Researcher: The target is a helix-turn-helix transcriptional regulator from Desulfobacter: MSIKETLSVKLEKEYGPVTFGRALWAYRKGEEMTQTELAQALGISSSSLCDLEKGRTIPTVRRAAKIAKQLGQSEKMWVQLAVQDSFTDAGLNYRISVA

The starting binder is an antibody Fv, with each chain numbered sequentially: VH: EVQLQESGPSLVKPSQTLSLTCSVTGDSVTSQDWSWIRKFPGNKLEYMGYISSSGSTYYHPSLKSRISITRDTSKNQHYLQLSSVTTEDTATYYCANHTMRYWGEGTLVTVSA VL: DIVLTQSPATLSVTPGDSVSLSCRASQSIFSNLHWYQQKSHESPRLLIKYAMFRVSGIPSRFSGSGSGTDFTLSINSVETEDFGMYFCQQRYNLPWTFGGGTKLEIK

In silico complex, binder last:
């Protein structure tokens, strides 16, 4: 399920390609949750959630899949975002997809 | 501050199509997902489906062949149609917002010959 | 479909009693469990979101706990306005489902 189609389109228009952190922020806002609430639901600290949302931390594939599972969201999409973030962080201009 | 109100006929004959309107005030019908839920006699609640902000729909699998959720952005309304009704479709019908924090008042629809 | 089983079906209490209502999920839904109150002739009212977070305007005597498959709604010192139906709901996997409800009634 993950990011709603409309939200994803809006984010791409306003901010360029969607990042894992931007998508997580958008999910939280759409569910009307505070950072503390989502962090508690995920079993992580509020500071860890903030780092993820701001892009200061890029989750591993395993962590991205776990977050997606905990939220009842598409693992494929959330893992794809995390992997793309890793490429971008490395300065690589590849656009990846998960089949 | 979002307000929702269901309207439509309270009596429908078997085999006909049940049609309901949800009027939205305090928010745009395109701003979020909007849901339909029904409550059967005996206090059983069933989630029926939604229409998303983009106009995409989800329908409960048991209703998929009979249900349609649509909207009219100019009237700020969304609609439920349920075809080929039987007495088992007698229920109070509600519309609600994405998080189901705001619900309409509900409208009882009786399916009877 | 994820089945939510609420117990007891009916709970008879005197105002001032403290009570706990149970909801069990047929599989782990993590914290994706929400609680509603529905009084006679009213629409459902969201009380608790994501297992434990009280919605703005809900009295502090309501609290939620649990994760995974076992969830509890607690009402500390029941007031006369609290009598009615209580439903749990999961919004973890589609179709989203509700429990069968617990009727809280005056003894």

How does it sit?

Modeller: Heavy His98 and light Tyr50 and Arg91 converge on the target's helical Glu31, with heavy Thr99 against Glu31 and Glu32. Light Phe30, Asn32 and Tyr92 cover the target's Lys69 to Gly72 stretch, while light Lys49, Met52 and Phe53 meet its Glu37 and Gln40. Heavy Asp33 and Ser53 reach its N-terminal Lys4 and Thr6. All structures and effects here come from comparing computed interfaces, not from measurement.

Researcher: Would heavy T99Y with light M52I be a gain or a loss for binding?

Modeller: A large predicted loss. Heavy Thr99 rests against target Glu31 and Glu32, and light Met52 against Gln40, but the variant cannot be placed reliably. A bulky ring or a branched side chain may fit poorly; this step cannot say which.

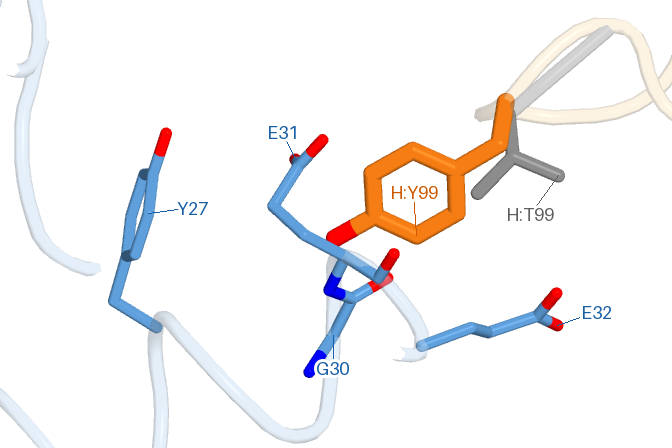
Heavy T99Y overlaid on the earlier pose near target Glu31 and Glu32, with the old side chain gray, the new orange and target residues blue. Throughout, dashed lines are the polar contacts of just the one model drawn; a bond that most other predictions lack is treated as absent in the text.

Researcher: How do heavy S53P and H98R affect recognition of the target?

Modeller: Predicted recognition improves, and this becomes the reference. Pro53 gives up serine's hydrogen bond to target Thr6. Arg98 replaces histidine's hydrogen bond to target Glu31 with a salt bridge and also bonds to the Gly30 backbone. A long cation plausibly suits this acidic spot, though neither edit is tested alone.

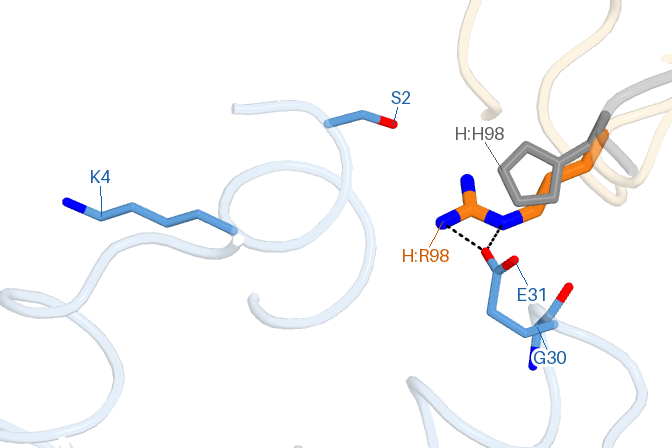
Heavy H98R beside target Gly30 and Glu31.

Researcher: What's the binding verdict on heavy D33Q with light N32R?

Modeller: Unfavourable: weaker predicted binding. Heavy Asp33 has no stable contact in this reference, and glutamine only grazes target Ser2 and Ile3. Light Arg32 trades a hydrogen bond to the target's Gln70 backbone for bonds to Tyr27 and the Leu71 backbone. It also lies against Leu71, which light Tyr92 stops touching, so the newcomer may displace a useful neighbour.

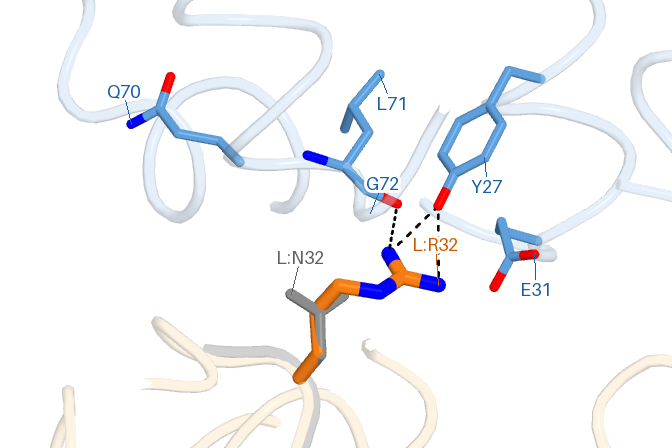
Light N32R near target Tyr27, Gln70 and Leu71.

Researcher: Do heavy Y50P and light S31L favour binding or disfavour it?

Modeller: The prediction strongly disfavours them, leaving no dependable pose. Heavy Tyr50 has no lasting contact here, and light Ser31 just brushes target Ala41. Proline might distort the strand beneath its loop, or leucine might crowd the helix.

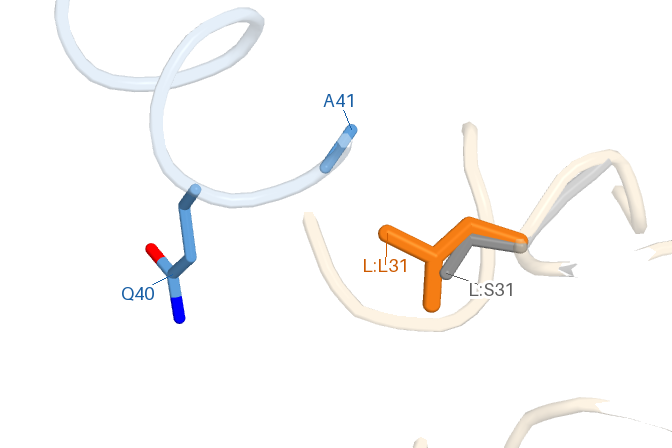
Light S31L overlaid on the earlier pose near target Gln40 and Ala41.

Researcher: In what direction, if any, would light Y92M move binding?

Modeller: Sharply downward, as modelled. Tyr92 bonds to the target's Lys69 backbone and lies across Lys69, Leu71 and Gly72. With methionine, the placement becomes uncertain. I infer that this helix end suits a broad, rigid ring better than a flexible chain.

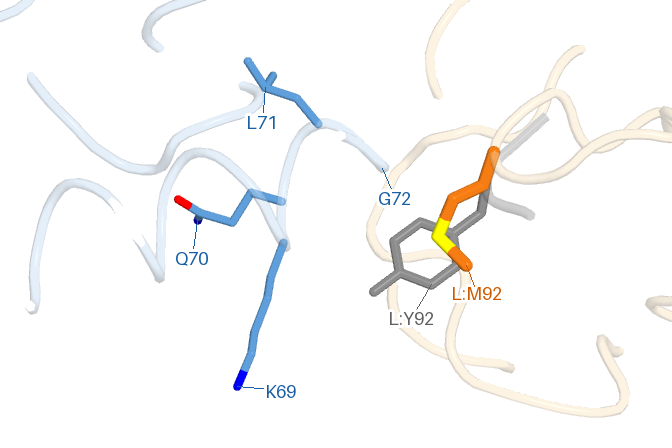
Light Y92M beside target Lys69, Leu71 and Gly72.

Researcher: Would heavy S31I with light F30A be a gain or a loss?

Modeller: A predicted loss. Heavy Ile31 skims target Leu7, where serine has no steady partner. Light Ala30 keeps target Gln70 but loses phenylalanine's contact with Lys69. The binder shifts, with light Phe53 gaining target Met33 and light Tyr92 losing Leu71. The missing ring is a plausible cause, though both edits could contribute.

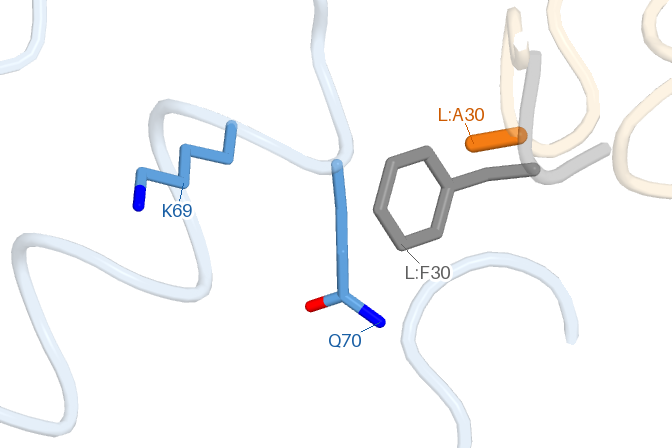
Light F30A beside target Lys69 and Gln70.

Researcher: Can you help me understand the effect of heavy T99R on recognition?

Modeller: Predicted recognition suffers badly. Thr99 nestles against target Glu31 and Glu32 and hydrogen-bonds to the latter. Arginine offers a complementary charge, yet yields no trustworthy pose. Together with the tyrosine variant, this suggests that space here is tight.

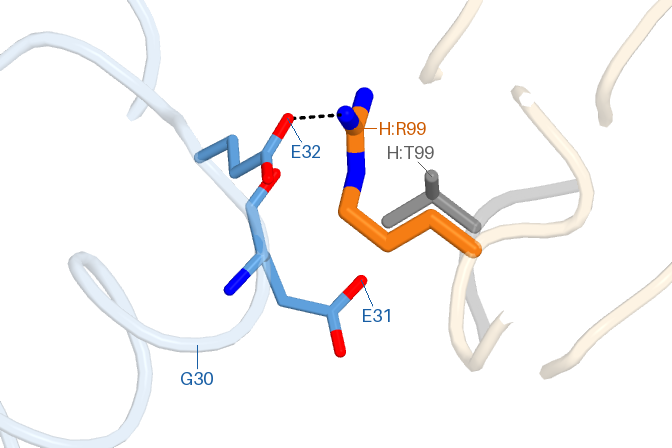
Heavy T99R near target Glu31 and Glu32.

Researcher: What's the verdict on light N93K?

Modeller: Indifferent: no real change in predicted binding, so the reference stands. Neither side chain holds a contact, and the added charge apparently finds no partner.

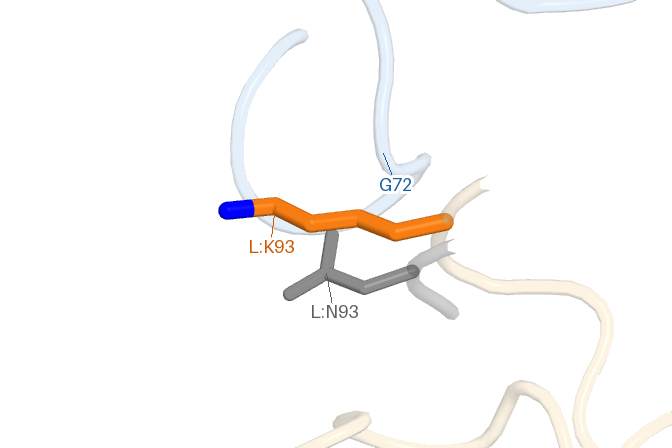
Light N93K near target Gly72.

Researcher: Does light Y50W favour binding or disfavour it?

Modeller: Favours it, in the prediction, and Trp50 joins the reference. It keeps tyrosine's hydrogen bond to target Glu31 and its packing on Glu31 and Met33, while also reaching Tyr27 and Leu71. Light Phe53 gains target Met33, though light Asn32 loses its bond to the Gln70 backbone. The larger indole seems to fill this mostly hydrophobic patch while still offering a hydrogen-bond donor.

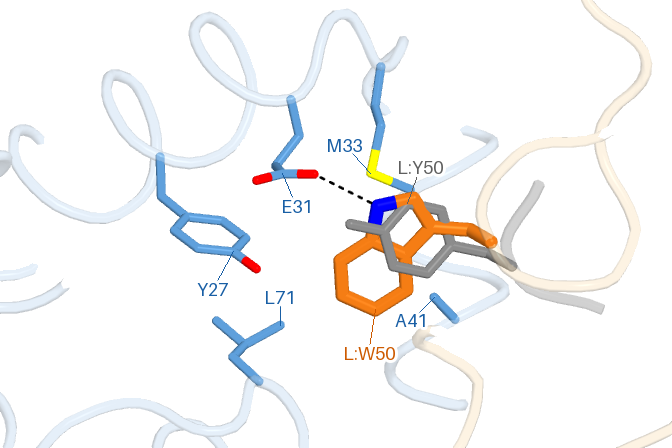
Light Y50W among target Tyr27, Glu31, Met33 and Leu71.

Researcher: Which way would heavy M100G with light F30Y move binding?

Modeller: Upward, as computed, and both carry forward. Heavy position 100 has no regular contact before or after, and light Tyr30 covers target Lys69 and Gln70 just as phenylalanine does. These contacts don't explain the gain.

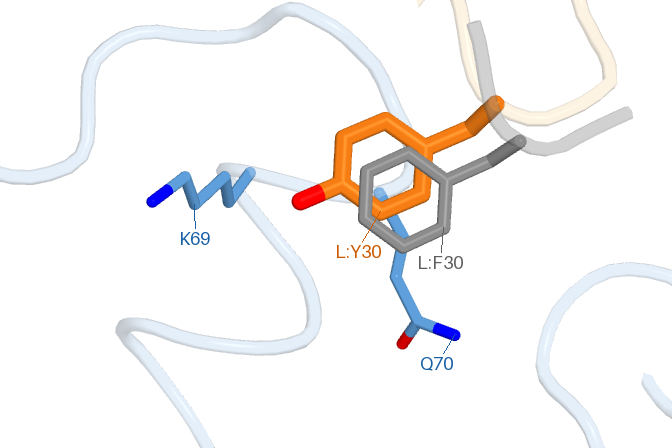
Light F30Y beside target Lys69 and Gln70.

Researcher: Would heavy Y50K with light Y92R be a gain or a loss?

Modeller: A predicted loss. Heavy Tyr50 now hydrogen-bonds to target Glu5, which lysine fails to do. Light Arg92 keeps the bond to the target's Lys69 backbone but leaves Leu71. As the pose moves, heavy Arg98 and light Asn32 gain contacts, but light Arg91 loses its salt bridge to target Glu31, light Trp50 its packing there, and heavy Thr99 its bond to Glu32. Disturbing that cluster may outweigh the additions.

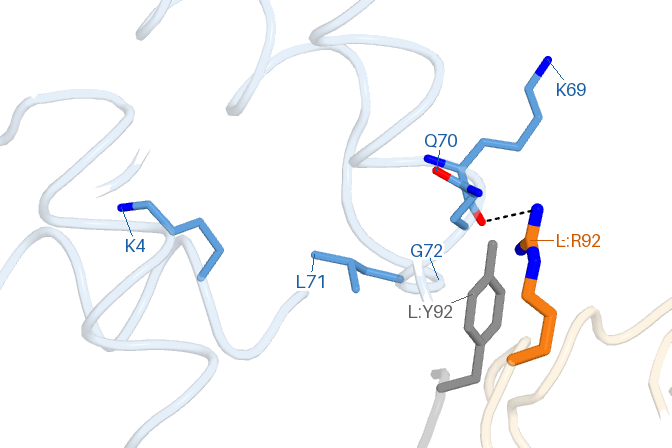
Light Y92R near target Lys69, Leu71 and Gly72.

Researcher: How does light V55L affect recognition?

Modeller: Predicted recognition looks essentially the same, and we keep valine. Both side chains sit away from the target.

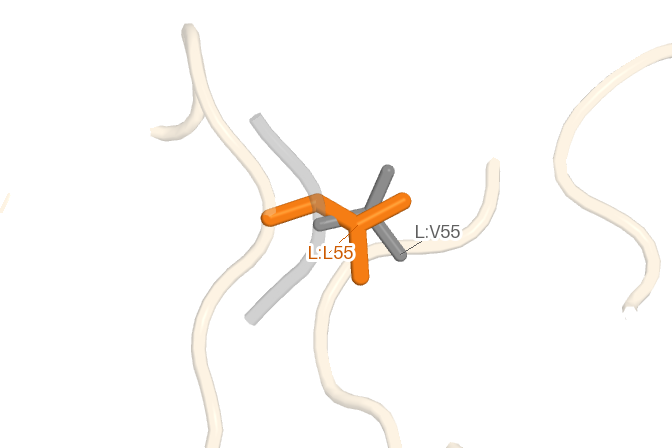
Light V55L, with no target residue near enough to draw.

Researcher: What's the verdict on heavy D33N with light W50Y?

Modeller: Very unfavourable: much weaker predicted binding, with no credible pose. In the reference, heavy Asp33 pairs with target Lys10, despite lying near the like-charged Glu5. Asparagine removes that charge, while light Tyr50 shrinks the ring that spans target Tyr27, Met33 and Leu71. Earlier designs hold a pose with tyrosine, so that reversal may not be the whole explanation.

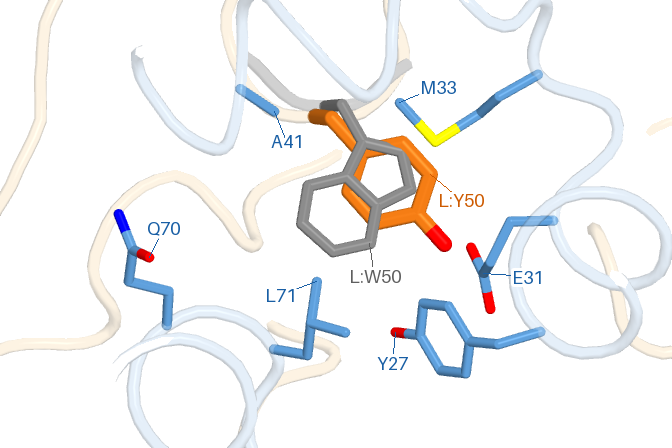
Light W50Y overlaid on the earlier pose near target Tyr27, Glu31, Met33 and Leu71.

Researcher: Does light N93S favour binding or disfavour it?

Modeller: Neither, the prediction suggests, so asparagine stays. Asn93 now hydrogen-bonds to target Lys4 and serine does not, implying that this bond contributes little.

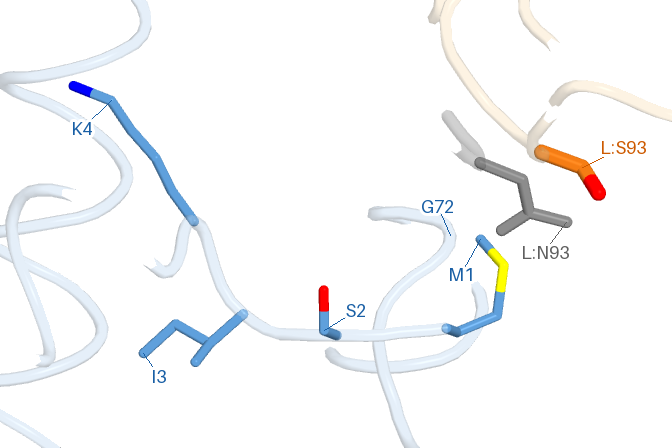
Light N93S near target Ile3 and Lys4.

Researcher: In what direction would light M52E with light Y92S move binding?

Modeller: Downward, as modelled. Glu52 keeps methionine's packing on target Gln40 and adds a hydrogen bond to it. Ser92 only grazes target Lys69 and Gly72, losing the backbone bond and Leu71. The binder resettles, with light Trp50 gaining target Ala41 and heavy Thr99 losing its bond to Glu32. Losing the ring at 92 again looks costly, though the glutamate may share responsibility.

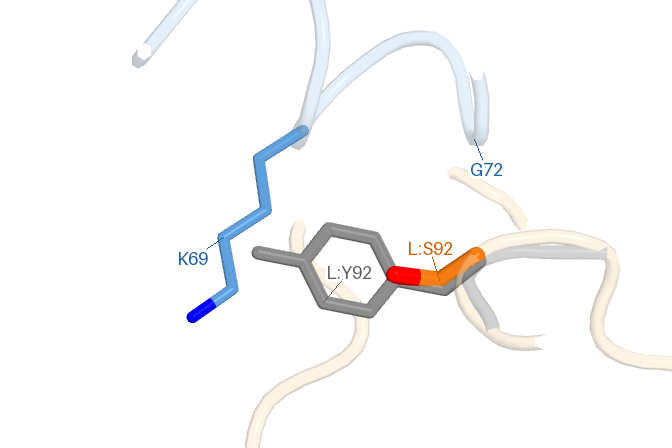
Light Y92S near target Lys69 and Gly72, with the old binder overlaid on the new pose.

Researcher: Would heavy D33K with light W50N be a gain or a loss?

Modeller: A large predicted loss. Heavy Lys33 swaps the salt bridge with target Lys10 for one with Glu5. Light Asn50 retains only target Met33, giving up Tyr27, Leu71 and Glu31. The new ion pair probably cannot repay so much lost packing.

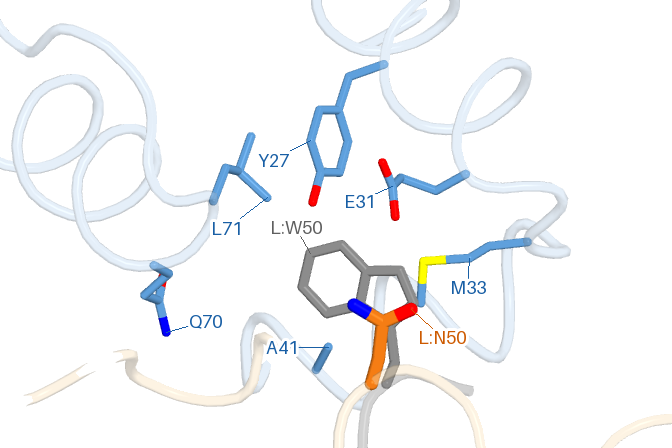
Light W50N among target Tyr27, Glu31, Met33 and Leu71.

Researcher: Which design comes out best overall?

Modeller: The one carrying heavy S53P, H98R and M100G with light F30Y and Y50W. It has a confidently modelled interface and far better predicted binding than the start: VH: EVQLQESGPSLVKPSQTLSLTCSVTGDSVTSQDWSWIRKFPGNKLEYMGYISPSGSTYYHPSLKSRISITRDTSKNQHYLQLSSVTTEDTATYYCANRTGRYWGEGTLVTVSA VL: DIVLTQSPATLSVTPGDSVSLSCRASQSIYSNLHWYQQKSHESPRLLIKWAMFRVSGIPSRFSGSGSGTDFTLSINSVETEDFGMYFCQQRYNLPWTFGGGTKLEIK

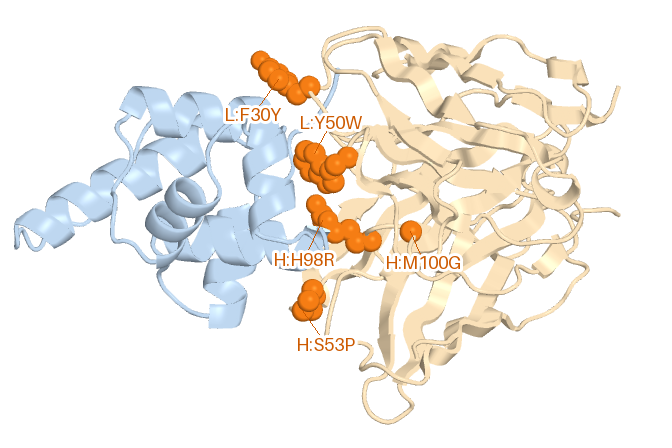
The whole final complex, with the target pale blue, the binder pale orange and the changed side chains as orange spheres.

Researcher: So what does this target want from a binder?

Modeller: The predictions favour positive charges around its acidic residues: heavy Arg98 and light Arg91 at Glu31, heavy Arg101 at Glu32, and light Lys49 at Glu37. Among those charges, heavy 99 seems to need something small and polar, like threonine.

They also favour aromatic cover: tryptophan at light 50 over target Tyr27, Met33 and Leu71, tyrosine at light 92 across the helix end, and a ring at light 30 against Lys69 and Gln70. Light 55 and 93 tolerate the changes tried.

They argue against bulk at heavy 99 and against trading those rings for smaller or flexible side chains. Replacing heavy Asp33 or heavy Tyr50 also looks risky, although those changes are only seen alongside other edits.